The target is a bacterial DUF427 domain-containing protein.

Target sequence: MAKIPSWIRPARENWTYHGQTRPPFAVPPEAGQESVWDYPRPPRIESDSREVVVSRNGIEIARTNRALRVLETASPPTYYLPPLDVRVDYLAEASGDSICEWKGLARYWSVALPDQRLLQNAAWSYEDPFEGCEQIAGYFSFYASLLECYVDGTRVKPQPGTIYGGWVTHEVVGPFKGESGSENW

Starting nanobody, numbered sequentially along the chain: QVQLVESGGGSVQAGGSLRLSCAASGSTISTYTMAWFRQAPGKGREGVAVINKFTLYTDAVKGRFTISQDNAKNTLYLQMNSLKPEDTAMYYCAAISKGGHSILNLNYSFYDYWGQGTQVTVSS

A model of the two together, with the target as the first chain:
Amino acid sequence: MAKIPSWIRPARENWTYHGQTRPPFAVPPEAGQESVWDYPRPPRIESDSREVVVSRNGIEIARTNRALRVLETASPPTYYLPPLDVRVDYLAEASGDSICEWKGLARYWSVALPDQRLLQNAAWSYEDPFEGCEQIAGYFSFYASLLECYVDGTRVKPQPGTIYGGWVTHEVVGPFKGESGSENW
Amino acid sequence: QVQLVESGGGSVQAGGSLRLSCAASGSTISTYTMAWFRQAPGKGREGVAVINKFTLYTDAVKGRFTISQDNAKNTLYLQMNSLKPEDTAMYYCAAISKGGHSILNLNYSFYDYWGQGTQVTVSS
Repeated sequence: MAKIPSWIRPARENWTYHGQTRPPFAVPPEAGQESVWDYPRPPRIESDSREVVVSRNGIEIARTNRALRVLETASPPTYYLPPLDVRVDYLAEASGDSICEWKGLARYWSVALPDQRLLQNAAWSYEDPFEGCEQIAGYFSFYASLLECYVDGTRVKPQPGTIYGGWVTHEVVGPFKGESGSENW
Repeated sequence: QVQLVESGGGSVQAGGSLRLSCAASGSTISTYTMAWFRQAPGKGREGVAVINKFTLYTDAVKGRFTISQDNAKNTLYLQMNSLKPEDTAMYYCAAISKGGHSILNLNYSFYDYWGQGTQVTVSS
């Protein structure tokens, strides 16, 4: 795991919302739902034993019942799949990195399937995450805007915004970070 | 909505320095994550450096290049020292709206706003 650099700490402290109190604009959850505004900062990581599938045009890229969900205030869960359950031979390293103040440095992957166009930057992973996020080291996460992603047989919807990779299922309610006007969420 | 215009490119011998500027208009750069990208002939566009409150550099330039911004002048800078022939490229200024989830990003496909570029040529 990577040590948390001192310059990261102010970014962690910069948030108005931490999941302690649901803001008035949050959609109230119904029975069987959860509000993303109740998710904490720092994020919580949870095991999810439901079947998760990622595919594209009839080709399965991943299938697991050992996914991890990362839960952070204002965002639908991001799903992290263990590398042994992913067809890593379909992943090609992409250029460019990003940094999250909680998870660390992300590496990006394009999806290269037989006889199909390259899906650029369709997945990411944290190879050496910051302290507190060790569980997701080497796990892959996928953009539902580019790939067909399923939880328990039901197709998910992508989180709004091009840089966010949360998966929206019927069990979560927003509003979600990535919507218009959400820059400070 | 933000328009970006680069300047400061030119030719320099290896070991020399250049400072690139990117003047922004239409919006305040403090509301964006700002970055420099470069593209050499026949190559893909690659991230060089990115800034908002924090900075990230690609390994090839770390220790030699410095990204900075002046919010009062609404201008992004790239100070390039110890230049090498492999730094020869068209350099582009780019912006995306700030997001809290991924605070710094060098992946060109996420950037919404682009300048026209300024050429940097480094001769041996």

All structures and binding effects here are predictions from computer-built interfaces, not measurements.

Problem: What happens with Ser102Thr and Phe110Tyr in the binder's CDR3?

Solution: The variant is a poorer predicted binder, so the starting sequence remains the working design. Phe110 originally rests against target Tyr108, Tyr143 and Ile163, while Ser102 only grazes the target. The variant has no reliable pose to show how the new residues fit.

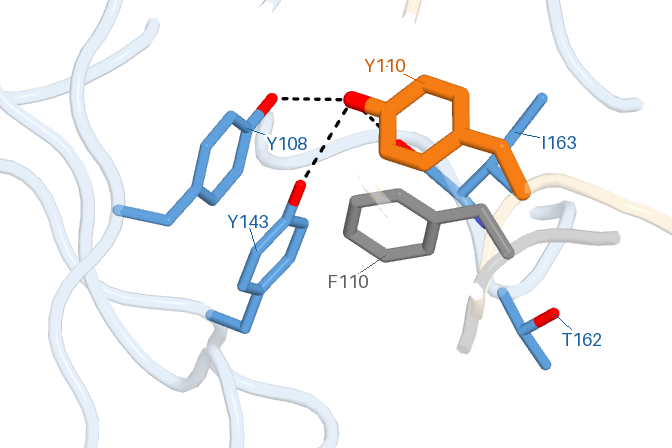
Phe110Tyr near target Tyr108, Tyr143 and Ile163, with the old side chain gray, the new one orange and the target's residues blue. These views use one predicted model apiece and draw its polar contacts as dashes; the text goes by what most predictions agree on, which may be fewer bonds.

Problem: How does CDR3 take Gly99Lys, Ser102Arg, Leu104Phe and Leu106Tyr?

Solution: Computed binding goes down, and the swaps are dropped. Binder Leu104 and Leu106 normally form backbone hydrogen bonds with target Ile99 and Asp97. Larger side chains could crowd this pairing, although the pose is too uncertain to tell.

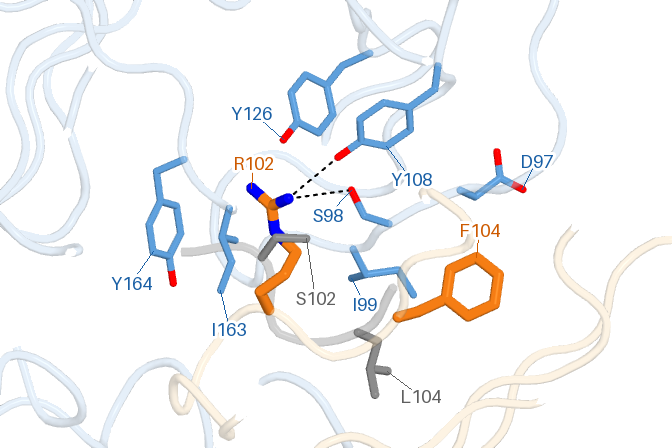
Ser102Arg and Leu104Phe near target Asp97, Ser98, Ile99 and Ile163.

Problem: What about His101Ser, Asn107Ile and Ser109Asn, also in CDR3?

Solution: The set is predicted to be deleterious and is not kept. Binder Asn107 and Ser109 both start out hydrogen-bonded to target Asn121. Altering both may disturb that spot, but no dependable pose emerges.

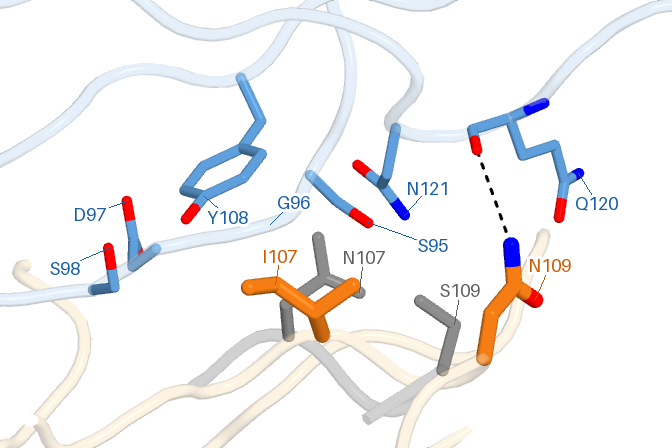
Asn107Ile and Ser109Asn near target Gly96, Gln120 and Asn121.

Problem: What do Lys98Pro and Asn107Val do in the same loop?

Solution: The modelled interaction gets stronger, and this becomes the working design. Asn107 lay against target Gly96 and hydrogen-bonded to Asn121. Valine gives up the bond but nestles among target Gly96, Asp97, Tyr108 and Asn121, suggesting that compact packing suits the site. Pro98, like the lysine, hardly touches the target, though it may stiffen the loop. Either swap could be responsible.

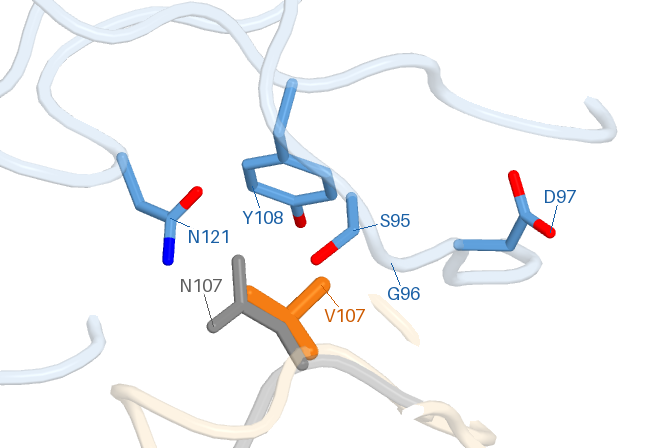
Asn107Val beside target Gly96, Asp97, Tyr108 and Asn121.

Problem: How does Phe54Tyr in CDR2 fare with Val107Thr, Ser109Leu and Phe110Gly in CDR3?

Solution: This combination is expected to reduce affinity, and none of it is retained. Tyr54 bonds to the backbone of target Trp7 but loses phenylalanine's packing on Pro10 and Ala11. Thr107 lets go of target Asp97, and Leu109 trades a bond to Asn121 for contact with Tyr143. Gly110 has no ring to cover target Tyr108, Tyr143 and Ile163, a plausible cost, though the whole pose also shifts.

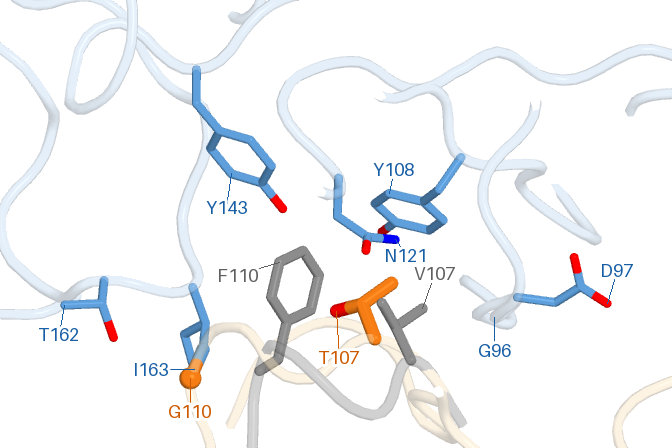
Val107Thr and Phe110Gly near target Gly96, Tyr108, Tyr143 and Ile163.

Problem: What follows from placing charges in CDR3 with His101Lys and Ser109Asp?

Solution: Computed binding falls sharply, so both are discarded. In the working design, His101 hydrogen-bonds to target Tyr108 and Ser109 to target Asn121. Charges may be costly to bury beside these neutral partners, but the variant has no trustworthy pose.

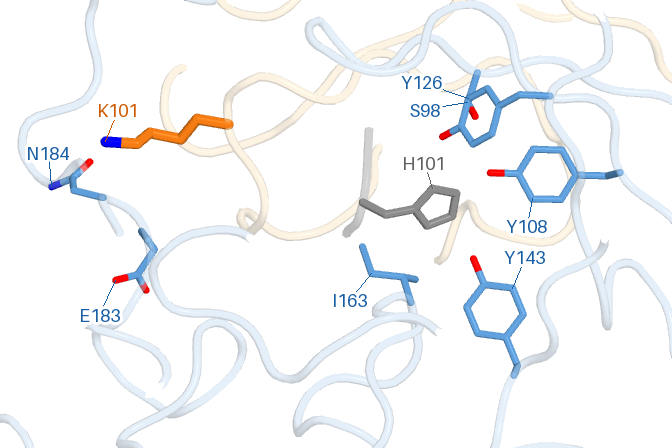
His101Lys, with the variant laid onto the earlier design's pose, near target Tyr108, Tyr143 and Ile163.

Problem: And if CDR3 gets His101Ser and Asn105Thr?

Solution: The pair is predicted to be neutral, and the working design stands. Ser101 bonds to target Tyr164 in place of Tyr108. Thr105 keeps asparagine's contact with target Ser98, hydrogen-bonds to it and reaches Ile163. Meanwhile, binder Gly100 and Ile103 lose backbone bonds, so gains and losses may cancel.

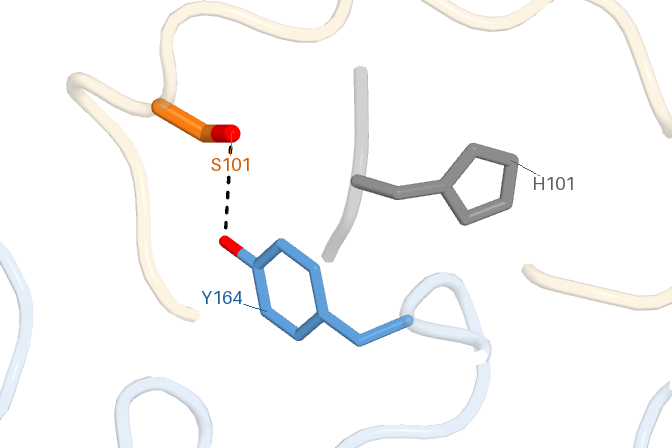
His101Ser beside target Tyr164, with the old binder laid onto the new pose.

Problem: What is the effect of Thr55Lys in CDR2 with Ser102Val in CDR3?

Solution: The modelled interaction gets weaker, and neither stays. Thr55 brushed target Trp7, whereas lysine finds no stable partner. Val102 packs against target Ile163 as binder Ile96 loses that contact. These modest changes do not clearly explain the decline.

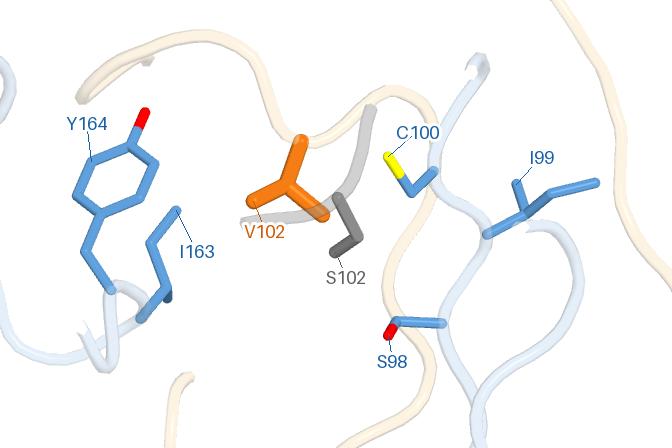
Ser102Val near target Ser98, Ile99 and Ile163.

Problem: How do Phe54Tyr, Thr55Ser and Leu56Phe in CDR2 combine with Asn105Thr in CDR3?

Solution: They give a better predicted binder, and all enter the working design. This time Tyr54 preserves the packing on target Trp7, Pro10 and Ala11 and adds a hydrogen bond to Asn14. Ser55 makes a backbone bond with target Trp7. Where Leu56 only skimmed target Ile99, phenylalanine covers Ile99 and Leu105, a natural match of nonpolar surfaces. Thr105 again bonds to target Ser98. Since it appeared in a neutral variant earlier, CDR2 is the likelier source of the gain.

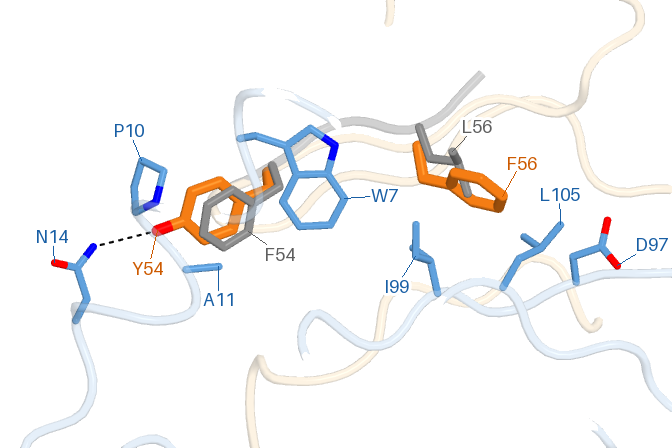
Phe54Tyr and Leu56Phe against target Trp7, Ala11, Asn14, Ile99 and Leu105.

Problem: What comes of Ile103Tyr and Phe110Asp in CDR3?

Solution: The variant is a far poorer predicted binder and is set aside. Ile103 had packed on target Ile163 and Tyr164, and Phe110 on target Tyr108, Tyr143, Thr162 and Ile163. Aspartate is an unlikely partner for that largely hydrophobic patch, though no credible pose is available to check.

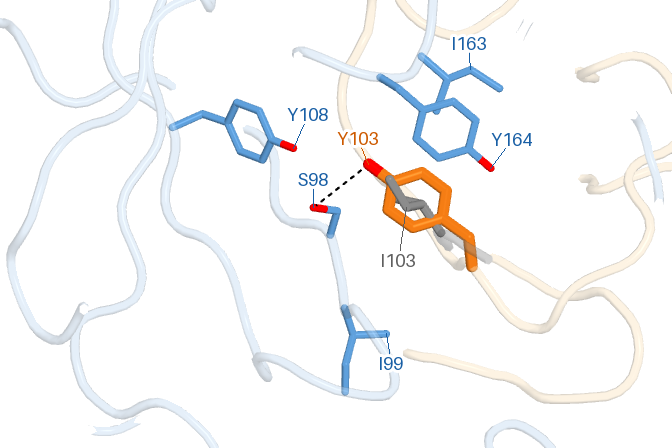
Ile103Tyr near target Ile99, Ile163 and Tyr164.

Problem: What about Ser55Val in CDR2 with Leu106Asn and Ser109His in CDR3?

Solution: They are expected to reduce affinity greatly and are left behind. Val55 loses the backbone bond to target Trp7, and binder Phe56 slips off target Leu105. Yet Asn106 keeps the backbone pairing with target Asp97 and bonds to it further, while His109 bonds to Gln120 as well as Asn121. The contacts hardly explain so large a drop, and extra hydrogen bonds evidently guarantee nothing.

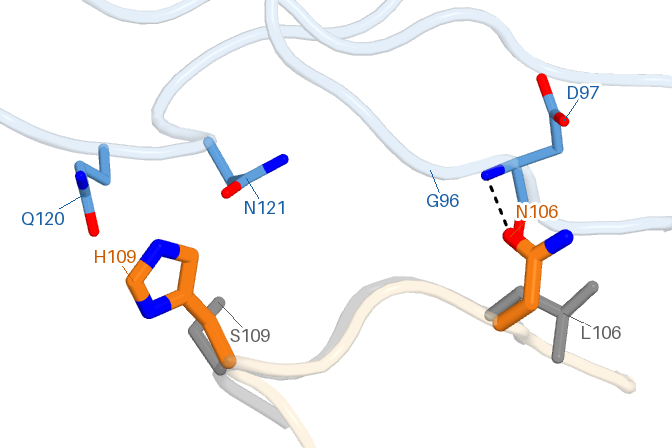
Leu106Asn and Ser109His beside target Gly96, Asp97, Gln120 and Asn121.

Problem: How does CDR3 respond to Gly99His and Ile103Ser?

Solution: Computed binding goes down, leaving the working design unchanged. His99 bonds to target Tyr164, as glycine's backbone did. Ser103, smaller and more polar than isoleucine, gives up the packing on target Ile163 and Tyr164, and binder Pro98 comes away from target Glu183. The lost packing may be the cost.

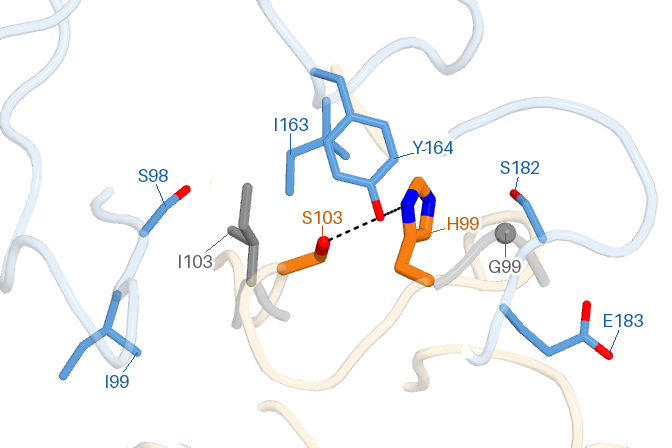
Ile103Ser and Gly99His near target Ile99, Ile163, Tyr164 and Glu183.

Problem: What happens when Tyr54Trp in CDR2 joins His101Ser and Ser109Leu in CDR3?

Solution: The trio is predicted to be beneficial and is carried forward. Trp54 lies across target Trp7, Pro10, Ala11 and Asn14, while binder Lys53 takes over the hydrogen bond to Asn14. Leu109 exchanges serine's bond to target Asn121 for packing on Gln120 and Asn121. Position 101 makes little contact before or after. Broader packing may help, but both CDR3 swaps also appeared in poorer variants, so context seems to matter.

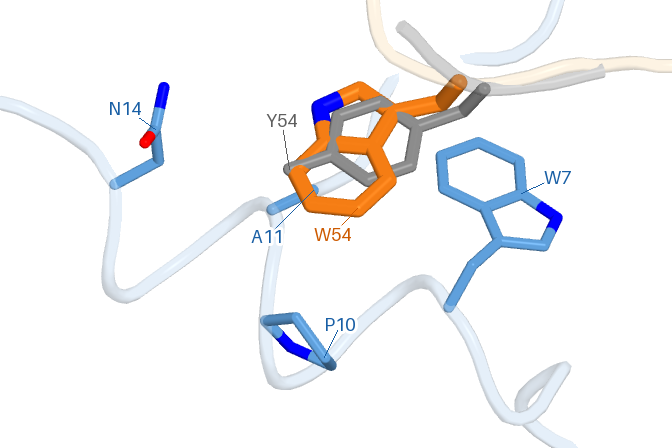
Tyr54Trp against target Trp7, Pro10, Ala11 and Asn14.

Problem: How does Phe56Ser in CDR2 fare with Ile96Phe and Gly100Asn in CDR3?

Solution: The modelled interaction gets much weaker, and the swaps are rejected. Serine removes the ring that covered target Asp97, Ile99 and Leu105. The other swaps add bulk where contact was light, near target Ile163 and Tyr164. With the pose unresolved, the cause stays open.

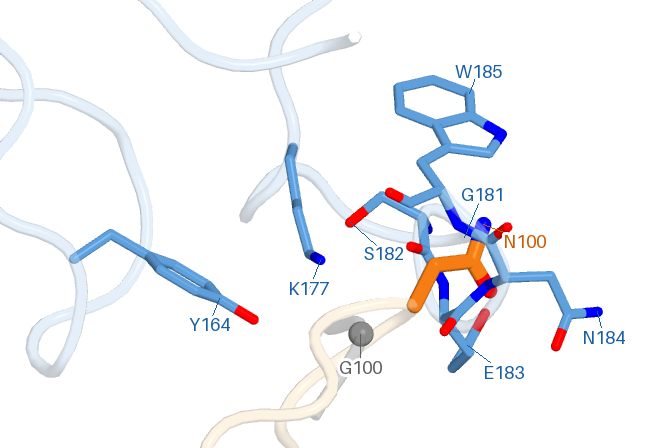
Gly100Asn, with the variant laid onto the earlier design's pose, near target Tyr164, Lys177 and Glu183.

Problem: What do Ser102Gly and Leu106Ile do in CDR3?

Solution: Computed binding stays about level, so the working design is retained. Glycine loses serine's contact with target Trp15 and its bond to Lys177. Ile106 preserves the backbone pairing with target Asp97 and adds packing on Gly96 and Asp97, which may compensate.

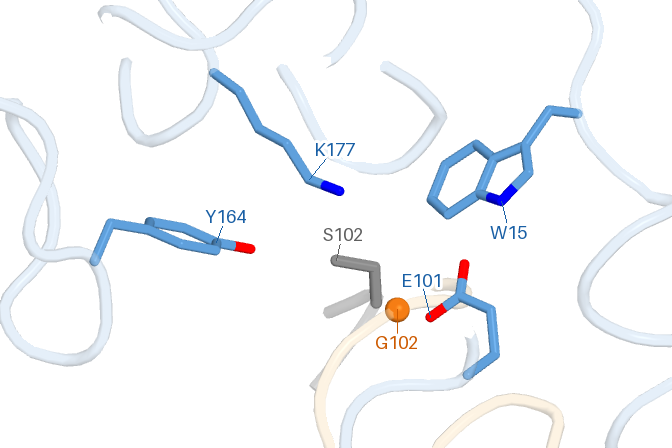
Ser102Gly near target Trp15, Glu101 and Lys177.

Problem: What is the result of Pro98Lys, Ile103Val, Thr105Asn and Phe110Arg in CDR3?

Solution: The set is predicted to be strongly deleterious and is not adopted. Lys98 loosens the contact with target Glu183, Val103 moves from Ile163 and Tyr164 to Cys100, and Asn105 loses the bond to Ser98. Arg110 hydrogen-bonds to target Asn121, Tyr143 and Thr162 but abandons Tyr108 and Ile163. These polar bonds apparently cannot make up for the combined losses.

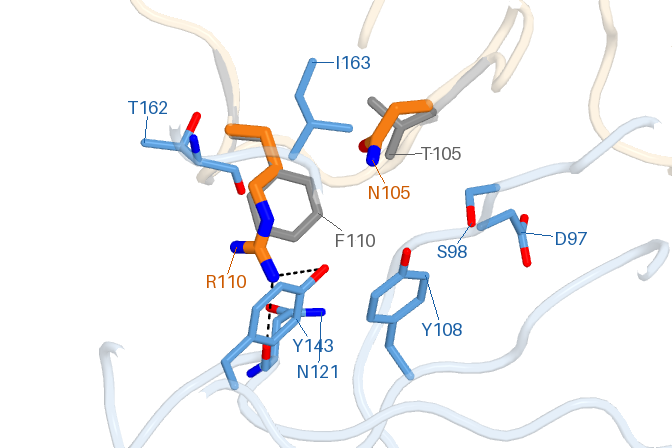
Phe110Arg and Thr105Asn near target Ser98, Asn121, Tyr143, Thr162 and Ile163.

Problem: What about aromatic rings from Ser55Phe in CDR2 and Leu109Phe in CDR3?

Solution: The variant is a poorer predicted binder, and both swaps are dropped. Phe55 only grazes target Trp7, as serine now does. Phe109 keeps leucine's contact with target Gln120 but loses Asn121, so the extra bulk appears to buy nothing.

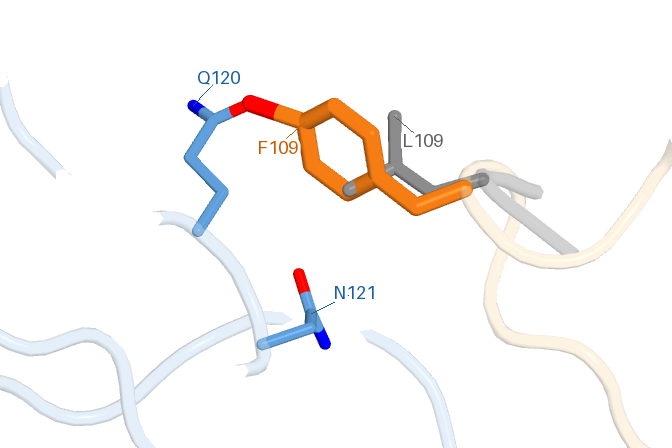
Leu109Phe beside target Gln120 and Asn121.

Problem: How do Asn52Asp and Trp54Tyr play out in CDR2?

Solution: The pair is expected to enhance affinity greatly and joins the working design. Tryptophan lay on target Trp7, Pro10, Ala11 and Asn14. Tyrosine instead packs among target Trp7, Ile8, Ala11, Ile99 and Glu101 and hydrogen-bonds to the backbone of Ile99 and Glu101, bridging the helix and the segment that CDR3 grips. Binder Lys53 shifts to target Ala11, and Thr31 in CDR1 meets target Glu183. Position 52 has no steady contact either way. Earlier Tyr54 variants lacked this bridge, so Asp52 or previous swaps may help position the ring.

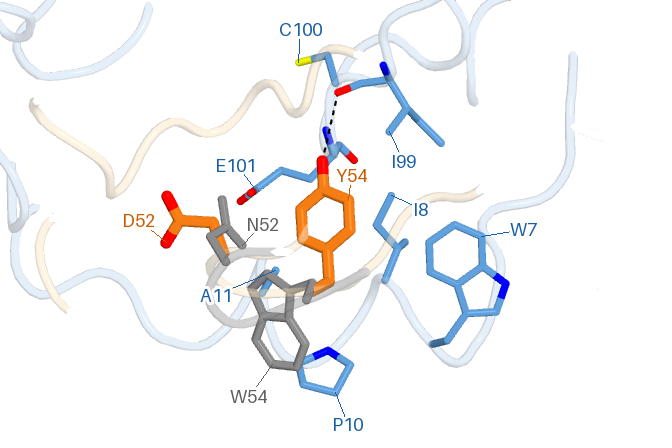
Trp54Tyr and Asn52Asp near target Trp7, Ile8, Ala11, Ile99 and Glu101.

This variant is the best overall, a far better predicted binder than the start, with a confidently modelled interface. It carries Asn52Asp, Phe54Tyr, Thr55Ser, Leu56Phe, Lys98Pro, His101Ser, Asn105Thr, Asn107Val and Ser109Leu.

Final sequence: QVQLVESGGGSVQAGGSLRLSCAASGSTISTYTMAWFRQAPGKGREGVAVIDKYSFYTDAVKGRFTISQDNAKNTLYLQMNSLKPEDTAMYYCAAISPGGSSILTLVYLFYDYWGQGTQVTVSS

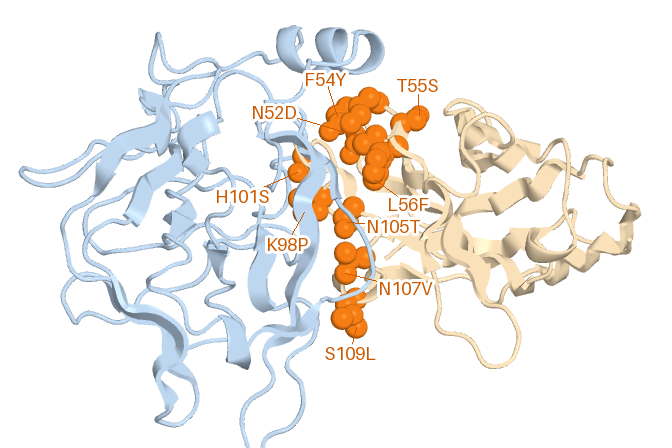
The final complex, with the target pale blue, the binder pale orange and side chains that differ from the start as orange spheres.

So what does this target want? The predictions favor a CDR3 that runs alongside it, with binder Ser102, Leu104 and Leu106 pairing backbones with target Glu101, Ile99 and Asp97. Small hydroxyl side chains fit nearby: Thr105 for target Ser98 and Ser101 for target Tyr164. Nonpolar residues supply packing, with Pro98 at target Glu183, Ile103 at Cys100, Val107 at Gly96 and Tyr108, Leu109 at Gln120 and Asn121, and Phe110 across Tyr108, Tyr143 and Ile163.

In CDR2, they favor Tyr54, accompanied by Asp52, for packing on the target helix while bonding to the target backbone. Phe56 covers target Ile99 and Leu105, and Lys53 forms a salt bridge with target Glu101.

The predictions argue against replacing Phe110 or Ile103, removing the ring at 56, enlarging binder positions 55, 99 or 102, and introducing charges at 101 and 109. Because every variant combined swaps, these are patterns across designs, and no single swap's effect is established.